# Reading a Nanobody Interface on an AraC/XylS-Type Domain

## The two sequences

The target is an HTH araC/xylS-type domain-containing protein from an unclassified Paenibacillus, and the chain shown may be only one domain of it. Proteins of this family are typically transcription regulators that grip DNA through helix-turn-helix motifs. The binder is a nanobody, a single antibody domain that meets its target mainly through three loops: CDR1, CDR2 and CDR3. Residues in both chains are numbered sequentially from the first one shown.

Target sequence: MFETIAEEARNQLLHGRTFADQVYKWVTRCMPSSFPSVKDAASNFNVSVRTLQSNLKQEQATYNQLFNKARMEFAVHYLKIPHFTVGEIAYLLQFSEPSAFQSAFKRWTGLPPGQFRETCRYKQRGVPYNK

Starting binder sequence: QVQLVESGGGLVQAGGSLRLSCAASGATLGINVMTWFRQAPGKEREFVAAVTLIGGVTTYLPSVKGRFTISRDNAKNTVYLQMSSLKPEDTAVYYCGGKENFDNPYSDSGVYWGQGTQVTVSS

Predicted starting complex, target first:
């Protein structure tokens, strides 16, 4: 009937059919309770690790990319919660130390975690943060 | 393969506004930065704005800061460039780009490009 309804239905069909989307959704559901390895993912999808990696490569993705994308989405979520420290978030997301988390977060988002948190506080007060 | 399709360009008078859209399709899970570049006739392609798809962090060319706003709709794999207070020097072909990492937003290395959309600002 309406264009938006048809577009959403088409988008849902496309998302539900790609193997990379299925792996990403599964990894996201596992977190933060568990942090599945490529071996765990291969077992879940009843394929070998080599087959999992090959199927993802055909979609121009890697398991490591999908895993880290999920971790960074949770990092953004936790940084918006006022009482989680950056150090706590690093360990909740299974980084070996806070500096590793800070480097990864900056690579994915362009800001260190502490600075990102400050931009969220300024946006909530209606004042843009630039730098 | 990633495909990027720009739209929303056109002719506008100085002081006017336009909103550009960039829809991403195909193998998009590896794209984490969406960017806009522009190229005026006889000039090199220049960075305009970027946004990270995780975290929503934005970066702007200084000359457009405060006039242009980049935003994203992750559910639709679409990025927007709201342009206001347009000037004749903003006249260019605007290119949407996608890349994996936010290492250097000003770099066009590793970018998947769209076809571009013409923006013309008359005086």
């Amino acid at each position: 009937m309406f264009e938006t309804i048809a577009e959403e239905a088409r988008n849902q069909l496309l998302h539900g059919r790609t193997f990379a989307d299925q792996v990403y959704k599964w990894v996201t559901r596992c977190m933060p309770s568990s942090f599945p390895s490529v071996k765990d993912a291969a077992s879940n999808f009843n394929v070998s690790v080599r087959t999992l990696q090959s199927n993802l490569k055909q979609e121009q993705a890697t398991y490591n990319q999908l895993f880290n994308k999920a971790r960074m989405e949770f990092a953004v979520h936790y940084l918006k919660i006022p009482h989680f420290t950056v150090g706590e978030i690093a360990y909740l997301l299974q980084f070996s130390e806070p500096s590793a988390f800070q480097s990864a977060f900056k690579r994915w988002t362009g800001l260190p975690p502490g600075q990102f948190r400050e931009t969220c506080r300024y946006k909530q007060r209606g004042v843009p943060y630039n730098k | 393969q990633v495909q990027l399709v720009e739209s929303g360009g056109g002719l506008v008078q100085a002081g006017g506004s336009l909103r550009l859209s960039c829809a991403a399709s195909g193998a998009t899970l590896g794209i984490n930065v969406m960017t806009w570049f522009r190229q005026a006739p006889g000039k090199e392609r220049e960075f305009v704005a970027a946004v990270t798809l995780i975290g929503g962090v934005t970066t702007y060319l200084p000359s457009v800061k405060g006039r242009f706003t980049i935003s994203r709709d992750n559910a639709k794999n679409t990025v927007y460039l709201q342009m206001s207070s347009l000037k004749p020097e903003d006249t260019a072909v605007y290119y949407c780009g996608g890349k994996e990492n936010f290492d250097n937003p000003y770099s066009d290395s590793g970018v998947y490009w769209g076809q571009g959309t013409q923006v013309t600002v008359s005086s």

No molecule described here has been made or tested; the structures and the binding effects are all computed.

## The site

The modelled site is mostly helical, with a short loop at Gly110 and Leu111 of the target. It mixes characters. Ala20, Leu66, Met72 and Phe116 offer nonpolar surface, Trp108 offers a broad aromatic face, and Asp21, Gln65, Lys69, Glu73 and Arg107 supply polar or charged groups.

In the starting model, CDR1 of the binder places Leu29 against target Ala20, Asp21, Leu66 and Lys69, while binder Asn32 hydrogen-bonds to Lys69 and rests on Trp108. From CDR2, Ile54 sits among Lys69, Met72, Glu73 and Trp108, and Val57 covers Thr109, Leu111 and Phe116. In CDR3, Glu100 hydrogen-bonds to Gln65, Asn101 lies on Arg107, and Phe102 pairs backbone to backbone with Arg107. This design is the first incumbent, the one each new candidate must beat.

## The tip of CDR3 and the rim of CDR1

The first candidate carries G55M/F102Y/D103N, and its predicted affinity is far lower, so the incumbent stays. Before the change, binder Gly55 grazes target Val76 and Phe116, Phe102 lies on Thr109 and Gly110, and Asp103 lightly touches Arg107. The triple mutant yields no trustworthy model, so there are no new contacts to compare. D103N does remove a negative charge near Arg107, which may contribute, but the three mutations cannot be separated.

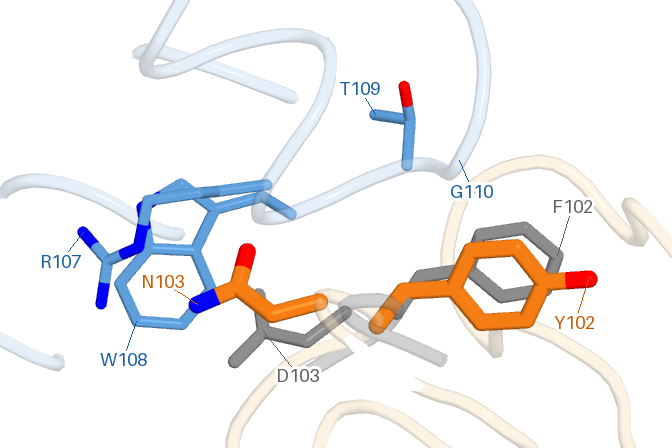
Close-up of F102Y and D103N, with the old side chains in gray, the new ones in orange, and target residues Arg107, Trp108, Thr109 and Gly110 in blue. Only one of the repeated predictions is pictured each time, with dashes for its possible hydrogen bonds; the text goes by what most predictions agree on, which may be fewer bonds.

Next comes A27K, at the rim of CDR1. Predicted affinity is essentially unchanged, and the incumbent is kept. Ala27 only brushes target Glu59 and Gln60. Lys27 reaches further: its side chain hydrogen-bonds to the backbone of Gln58 and lies against Glu59, an acidic partner that suits its positive charge. Elsewhere, however, binder Asn32 loses its hydrogen bond to Lys69. The gain and the loss may roughly cancel.

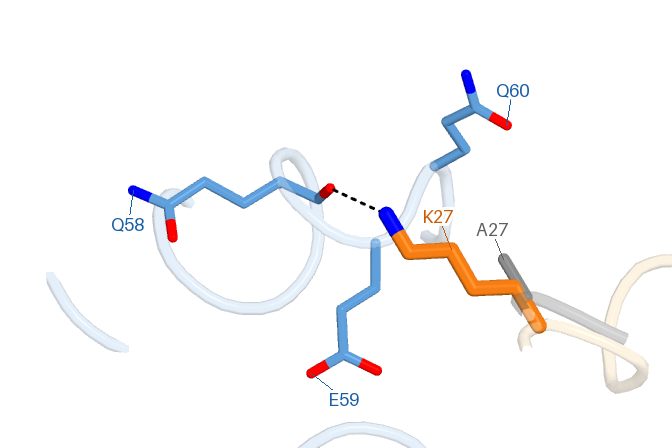
Close-up of A27K beside target residues Gln58, Glu59 and Gln60.

The third candidate, F102W, returns to CDR3. Its predicted affinity is higher, and it becomes the incumbent. Trp102 keeps what Phe102 had: the backbone pairing with target Arg107 and the packing against Thr109 and Gly110. The list of contacts therefore does not explain the gain. The larger aromatic surface of tryptophan may help, but that is only an inference.

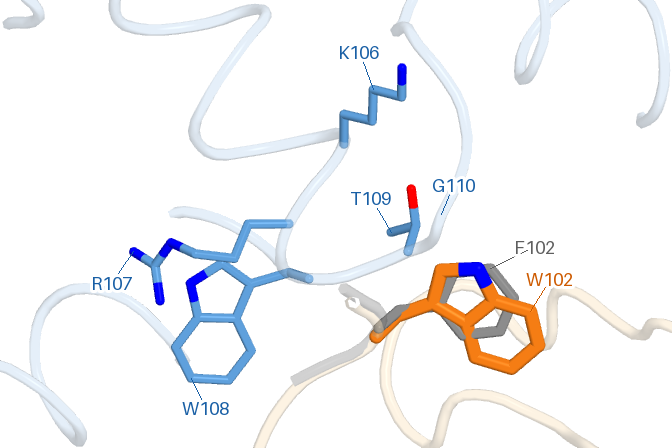
Close-up of F102W near target residues Lys106, Arg107, Trp108, Thr109 and Gly110.

With Trp102 in place, the next mutation is N32L in CDR1, which is expected to reduce affinity; it is not carried forward. Asn32 rests on target Trp108 in the incumbent's model, and Leu32 does the same. The differences lie around it. Binder Leu29 loses its contact with Asp21 and its backbone hydrogen bond to Lys69, and Glu100 loses its hydrogen bond to Gln65, while Ala27 gains contact with Gln60. A nonpolar side chain seems a poorer neighbor for this polar part of the interface.

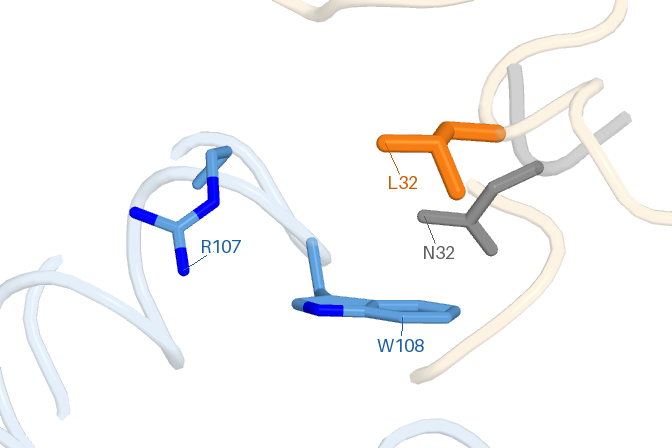
Close-up of N32L against target residues Arg107 and Trp108.

N101F follows, one position before Trp102, and it is expected to enhance affinity. It joins F102W in the new incumbent. Asn101 touches only target Arg107, whereas Phe101 covers both Arg107 and Trp108. The side chain of binder Thr52 also gains a hydrogen bond to the backbone of Thr109, although Trp102 gives up its packing on that residue. An aromatic ring probably suits the flat face of Trp108 better than a small polar group does.

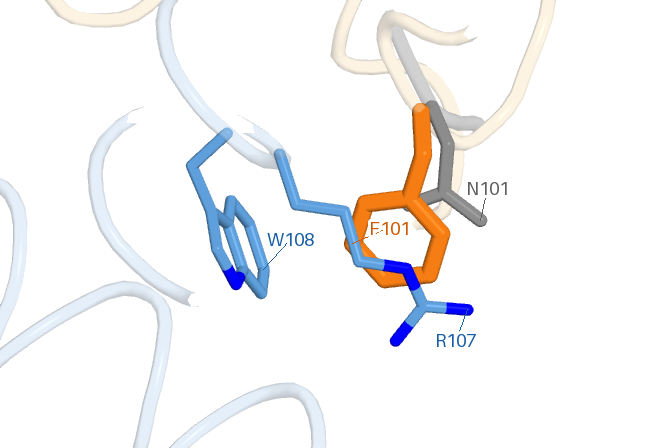
Close-up of N101F with target residues Arg107 and Trp108.

## The CDR2 flank and the core of CDR1

T59I lies at the far end of CDR2, and predicted affinity is lower with it; the incumbent holds. Neither Thr59 nor Ile59 makes a lasting contact with the target. The one recorded change is indirect: binder Thr52 loses its side-chain hydrogen bond to the backbone of Thr109. That loss may account for part of the drop, but the contacts do not show how position 59 causes it.

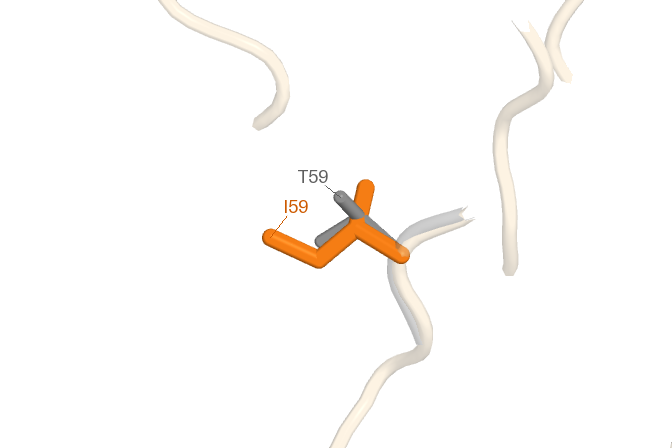
T59I, with the old binder laid onto the new pose and no target residue close enough to be drawn.

The next candidate combines L29K/I31P/F101I. Its predicted affinity is much lower, leaving the incumbent in place. Leu29 now sits among target Ala20, Asp21, Tyr24 and Leu66, with its backbone hydrogen-bonded to Lys69; Ile31 grazes Lys69, and Phe101 covers Arg107 and Trp108. No dependable model of the mutant emerges. Lys29 would bring a positive charge close to Lys69, a plausible source of trouble, yet the proline and the loss of the ring at 101 could matter just as much.

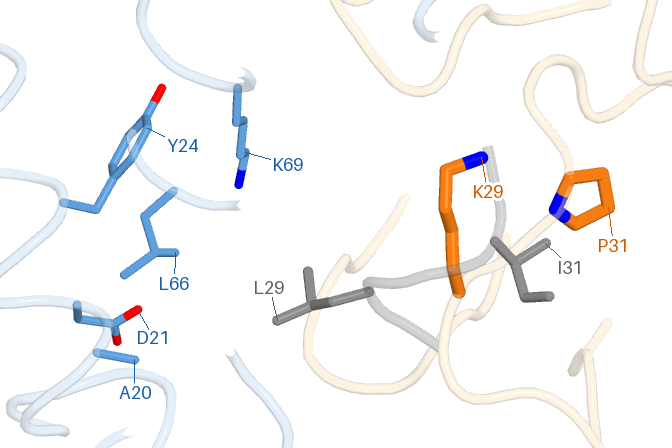
Close-up of L29K and I31P near target residues Ala20, Asp21, Tyr24, Leu66 and Lys69.

N32Y tests a larger side chain at the center of CDR1, and it is expected to reduce affinity sharply, so it is set aside. In the incumbent, Asn32 hydrogen-bonds to target Lys69 and rests on Trp108. Tyr32 lies against both residues but makes no hydrogen bond. Nearby, Leu29 again loses Asp21 and its backbone bond to Lys69, and Thr52 loses its bond to the backbone of Thr109. The added bulk probably disturbs the neighboring contacts.

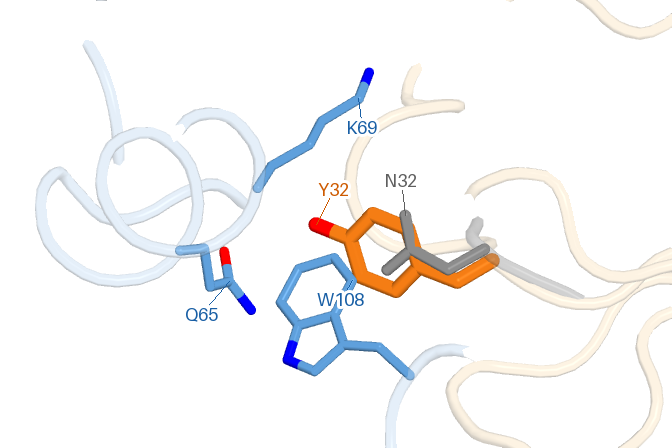
Close-up of N32Y beside target residues Gln65, Lys69 and Trp108.

Position 32 changes again in N32V/T52F/E100I, which spans all three loops. Predicted affinity falls by a wide margin, and the incumbent remains. Val32 still touches target Trp108 but loses the hydrogen bond to Lys69. Phe52 covers Thr109 and Gly110 without the former bond to the backbone of Thr109, and Ile100 merely skims Gln65, where Glu100 had hydrogen-bonded. Binder Tyr112 gains a hydrogen bond to Gln60, but Val57 loses Thr109, and Trp102 loses both its backbone pairing with Arg107 and its contact with Gly110. Replacing polar groups with nonpolar ones probably costs more than it returns, though no single mutation can be blamed.

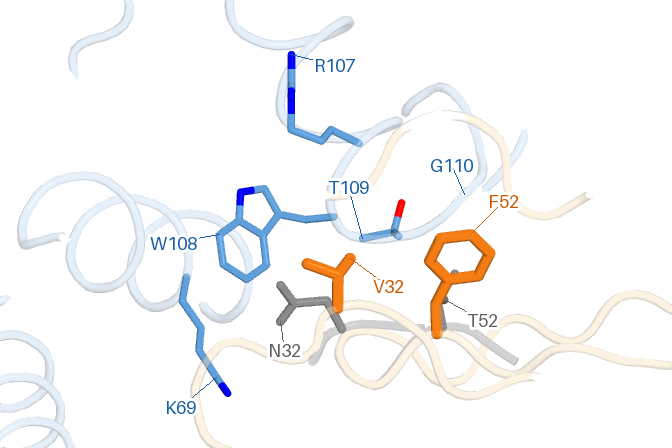
Close-up of T52F and N32V with target residues Lys69, Arg107, Trp108, Thr109 and Gly110.

N32E/G55K/V57L comes next, with predicted affinity again far lower and no change of incumbent. Asn32 has the contacts just described, Gly55 grazes target Val76 and Phe116, and Val57 covers Thr109, Leu111 and Phe116. The mutant gives no reliable pose from which to read replacements. Lys55 would put a charge near nonpolar Val76 and Phe116, which may be unfavorable, but the result belongs to the trio.

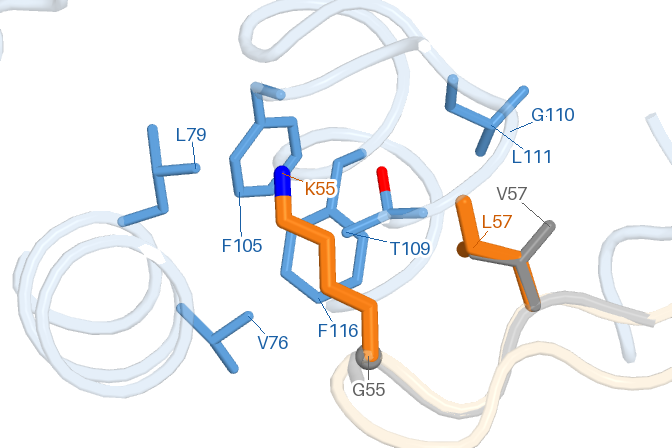
V57L and G55K laid onto the earlier design's pose, near target residues Val76, Leu79, Phe105, Thr109, Gly110, Leu111 and Phe116.

A27W revisits the rim of CDR1 and is expected to reduce affinity; the incumbent stands. Ala27 has only light contact with target Glu59 and Gln60, and Trp27 keeps no lasting contact at all. A large, mostly nonpolar ring probably finds little to hold beside these two polar residues.

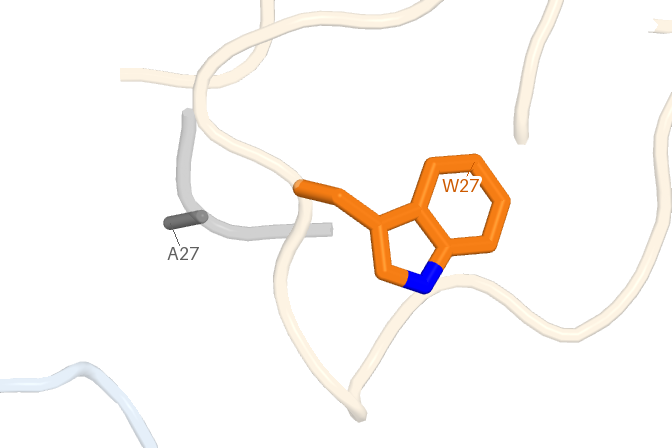
A27W, with the old binder laid onto the new pose and no target residue close enough to be drawn.

## The center of CDR2

I54G strips a side chain from the middle of CDR2. Predicted affinity is far lower, so Ile54 is retained. That isoleucine touches target Lys69, Met72, Glu73 and Trp108 together. Glycine has no side chain to replace those contacts, and the complex can no longer be modelled with confidence. Here a single mutation carries the whole effect, so the lost nonpolar bulk is the likely reason.

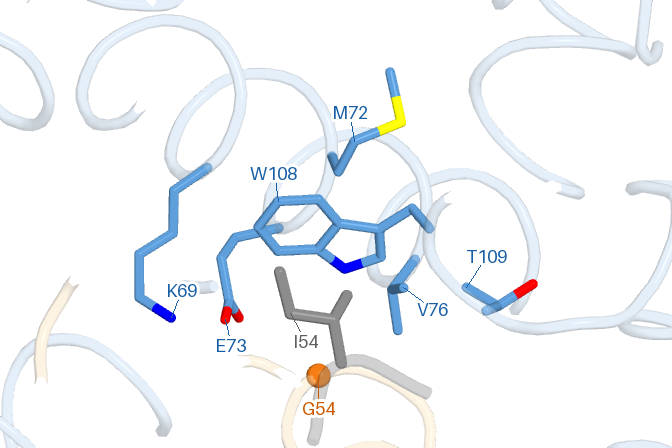
Close-up of I54G among target residues Lys69, Met72, Glu73, Val76, Trp108 and Thr109.

I54H puts a polar ring at the same place, and it too is expected to reduce affinity greatly; the incumbent is unchanged. His54 hydrogen-bonds to target Glu73 and touches Thr109, but gives up Lys69, Met72 and Trp108. The whole pose shifts. Leu29 loses Ala20 and its backbone bond to Lys69, and Val57 trades Thr109 for Gly110. Glu100 gains packing on Gln65, and the side chain of Tyr112 gains a bond to the backbone of Gln60. One new polar contact apparently does not repay the lost nonpolar packing.

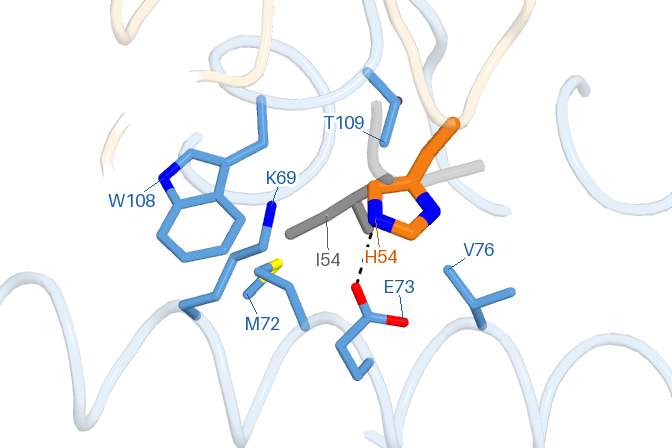
Close-up of I54H among target residues Lys69, Met72, Glu73, Val76, Trp108 and Thr109.

V57E changes the other nonpolar anchor of CDR2. Predicted affinity is lower, and valine stays. Val57 covers target Thr109, Leu111 and Phe116; Glu57 keeps Leu111, picks up Gly110, and loses the other two. Ala27 gains contact with Glu59, a small change at a distance. A negative charge is probably a poor match for the surface around Phe116.

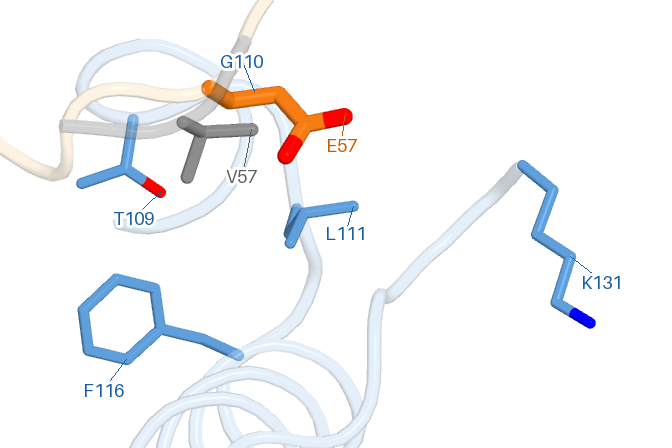
Close-up of V57E near target residues Thr109, Gly110, Leu111, Phe116 and Lys131.

## CDR1 with its neighbors in CDR2 and CDR3

The next candidate joins L29W/T52W/K99R. Predicted affinity is higher, and all three mutations enter the incumbent. Trp29 keeps target Ala20, Asp21, Tyr24 and Leu66 as well as the backbone bond to Lys69, and adds packing on Ala61 and Lys69. Trp52 exchanges its bond to the backbone of Thr109 for packing on Thr109 and Gly110. Arg99, like Lys99, has no lasting contact. Ala27 gains Glu59, while Trp102 loses its backbone pairing with Arg107 and its contact with Gly110. Broader aromatic surface may outweigh those losses, but the trio's gain cannot be assigned to one member.

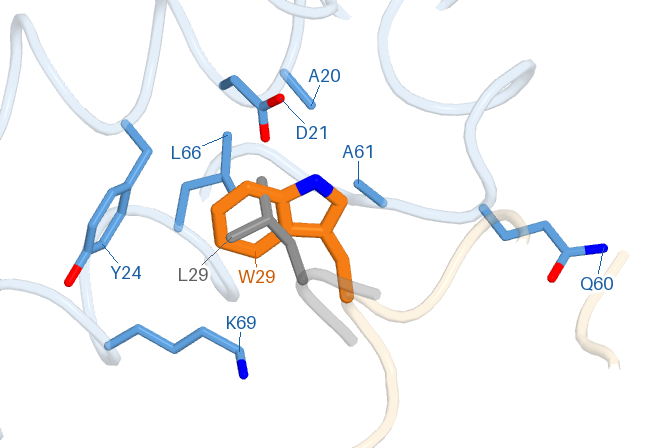
Close-up of L29W among target residues Ala20, Asp21, Tyr24, Gln60, Ala61, Leu66 and Lys69.

W29Q/G30Y/E100H then alters the same end of CDR1 together with CDR3. Predicted affinity is far lower, and the incumbent keeps its place. At stake are Trp29's wide packing, Gly30's light touch on target Gln60 and Gln65, and Glu100's hydrogen bond to Gln65. The mutant has no dependable pose. Gln29 is smaller and more polar than tryptophan, which may weaken the packing, but the other two changes could share the cost.

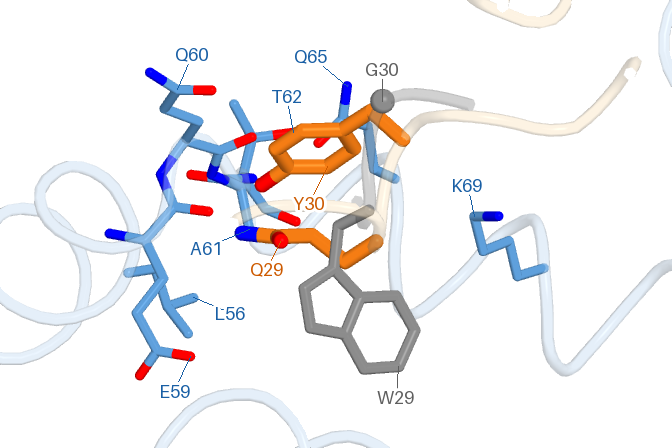
W29Q and G30Y laid onto the earlier design's pose, near target residues Leu56, Glu59, Gln60, Ala61, Thr62, Gln65 and Lys69.

## The finished design

The overall best is the incumbent carrying L29W/T52W/K99R/N101F/F102W, and its predicted affinity is far higher than that of the starting design. Its interface is modelled with confidence, and it includes a salt bridge between binder Asp103 and target Arg107.

Final binder sequence: QVQLVESGGGLVQAGGSLRLSCAASGATWGINVMTWFRQAPGKEREFVAAVWLIGGVTTYLPSVKGRFTISRDNAKNTVYLQMSSLKPEDTAVYYCGGREFWDNPYSDSGVYWGQGTQVTVSS

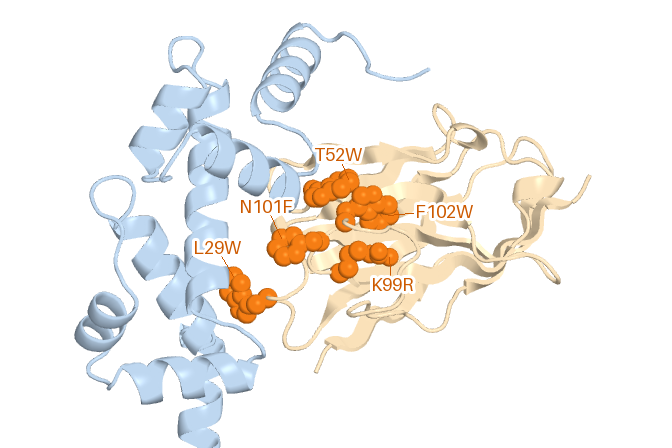
The whole final complex, with the target in pale blue, the binder in pale orange, and the side chains that differ from the start as orange spheres.

## What this target wants from a binder

The predictions favor nonpolar bulk at the center of CDR2. Ile54 is the clearest case, since glycine and histidine each fail badly on their own. Val57 should also stay nonpolar: glutamate alone lowers predicted affinity, while leucine was seen only within a failed trio.

In CDR1, position 32 favors asparagine, a compact polar residue beside target Lys69 and Trp108. Leucine and tyrosine are each worse alone, and valine and glutamate appear only in losing combinations. Position 29 seems to suit a large nonpolar side chain; tryptophan belongs to a winning trio, while lysine and glutamine belong to losing ones. Position 27 tolerates lysine but not tryptophan.

In CDR3, the predictions favor phenylalanine at 101, over target Arg107 and Trp108, and tryptophan at 102, although Trp102 has no lasting contact in the final model. Keeping Glu100 near Gln65 and Asp103 near Arg107 is sensible, but their replacements were never tested alone. The same doubt covers Gly55 and the aromatic choice at 52. Finally, Thr59 is a caution: a residue without target contact can still matter to the prediction.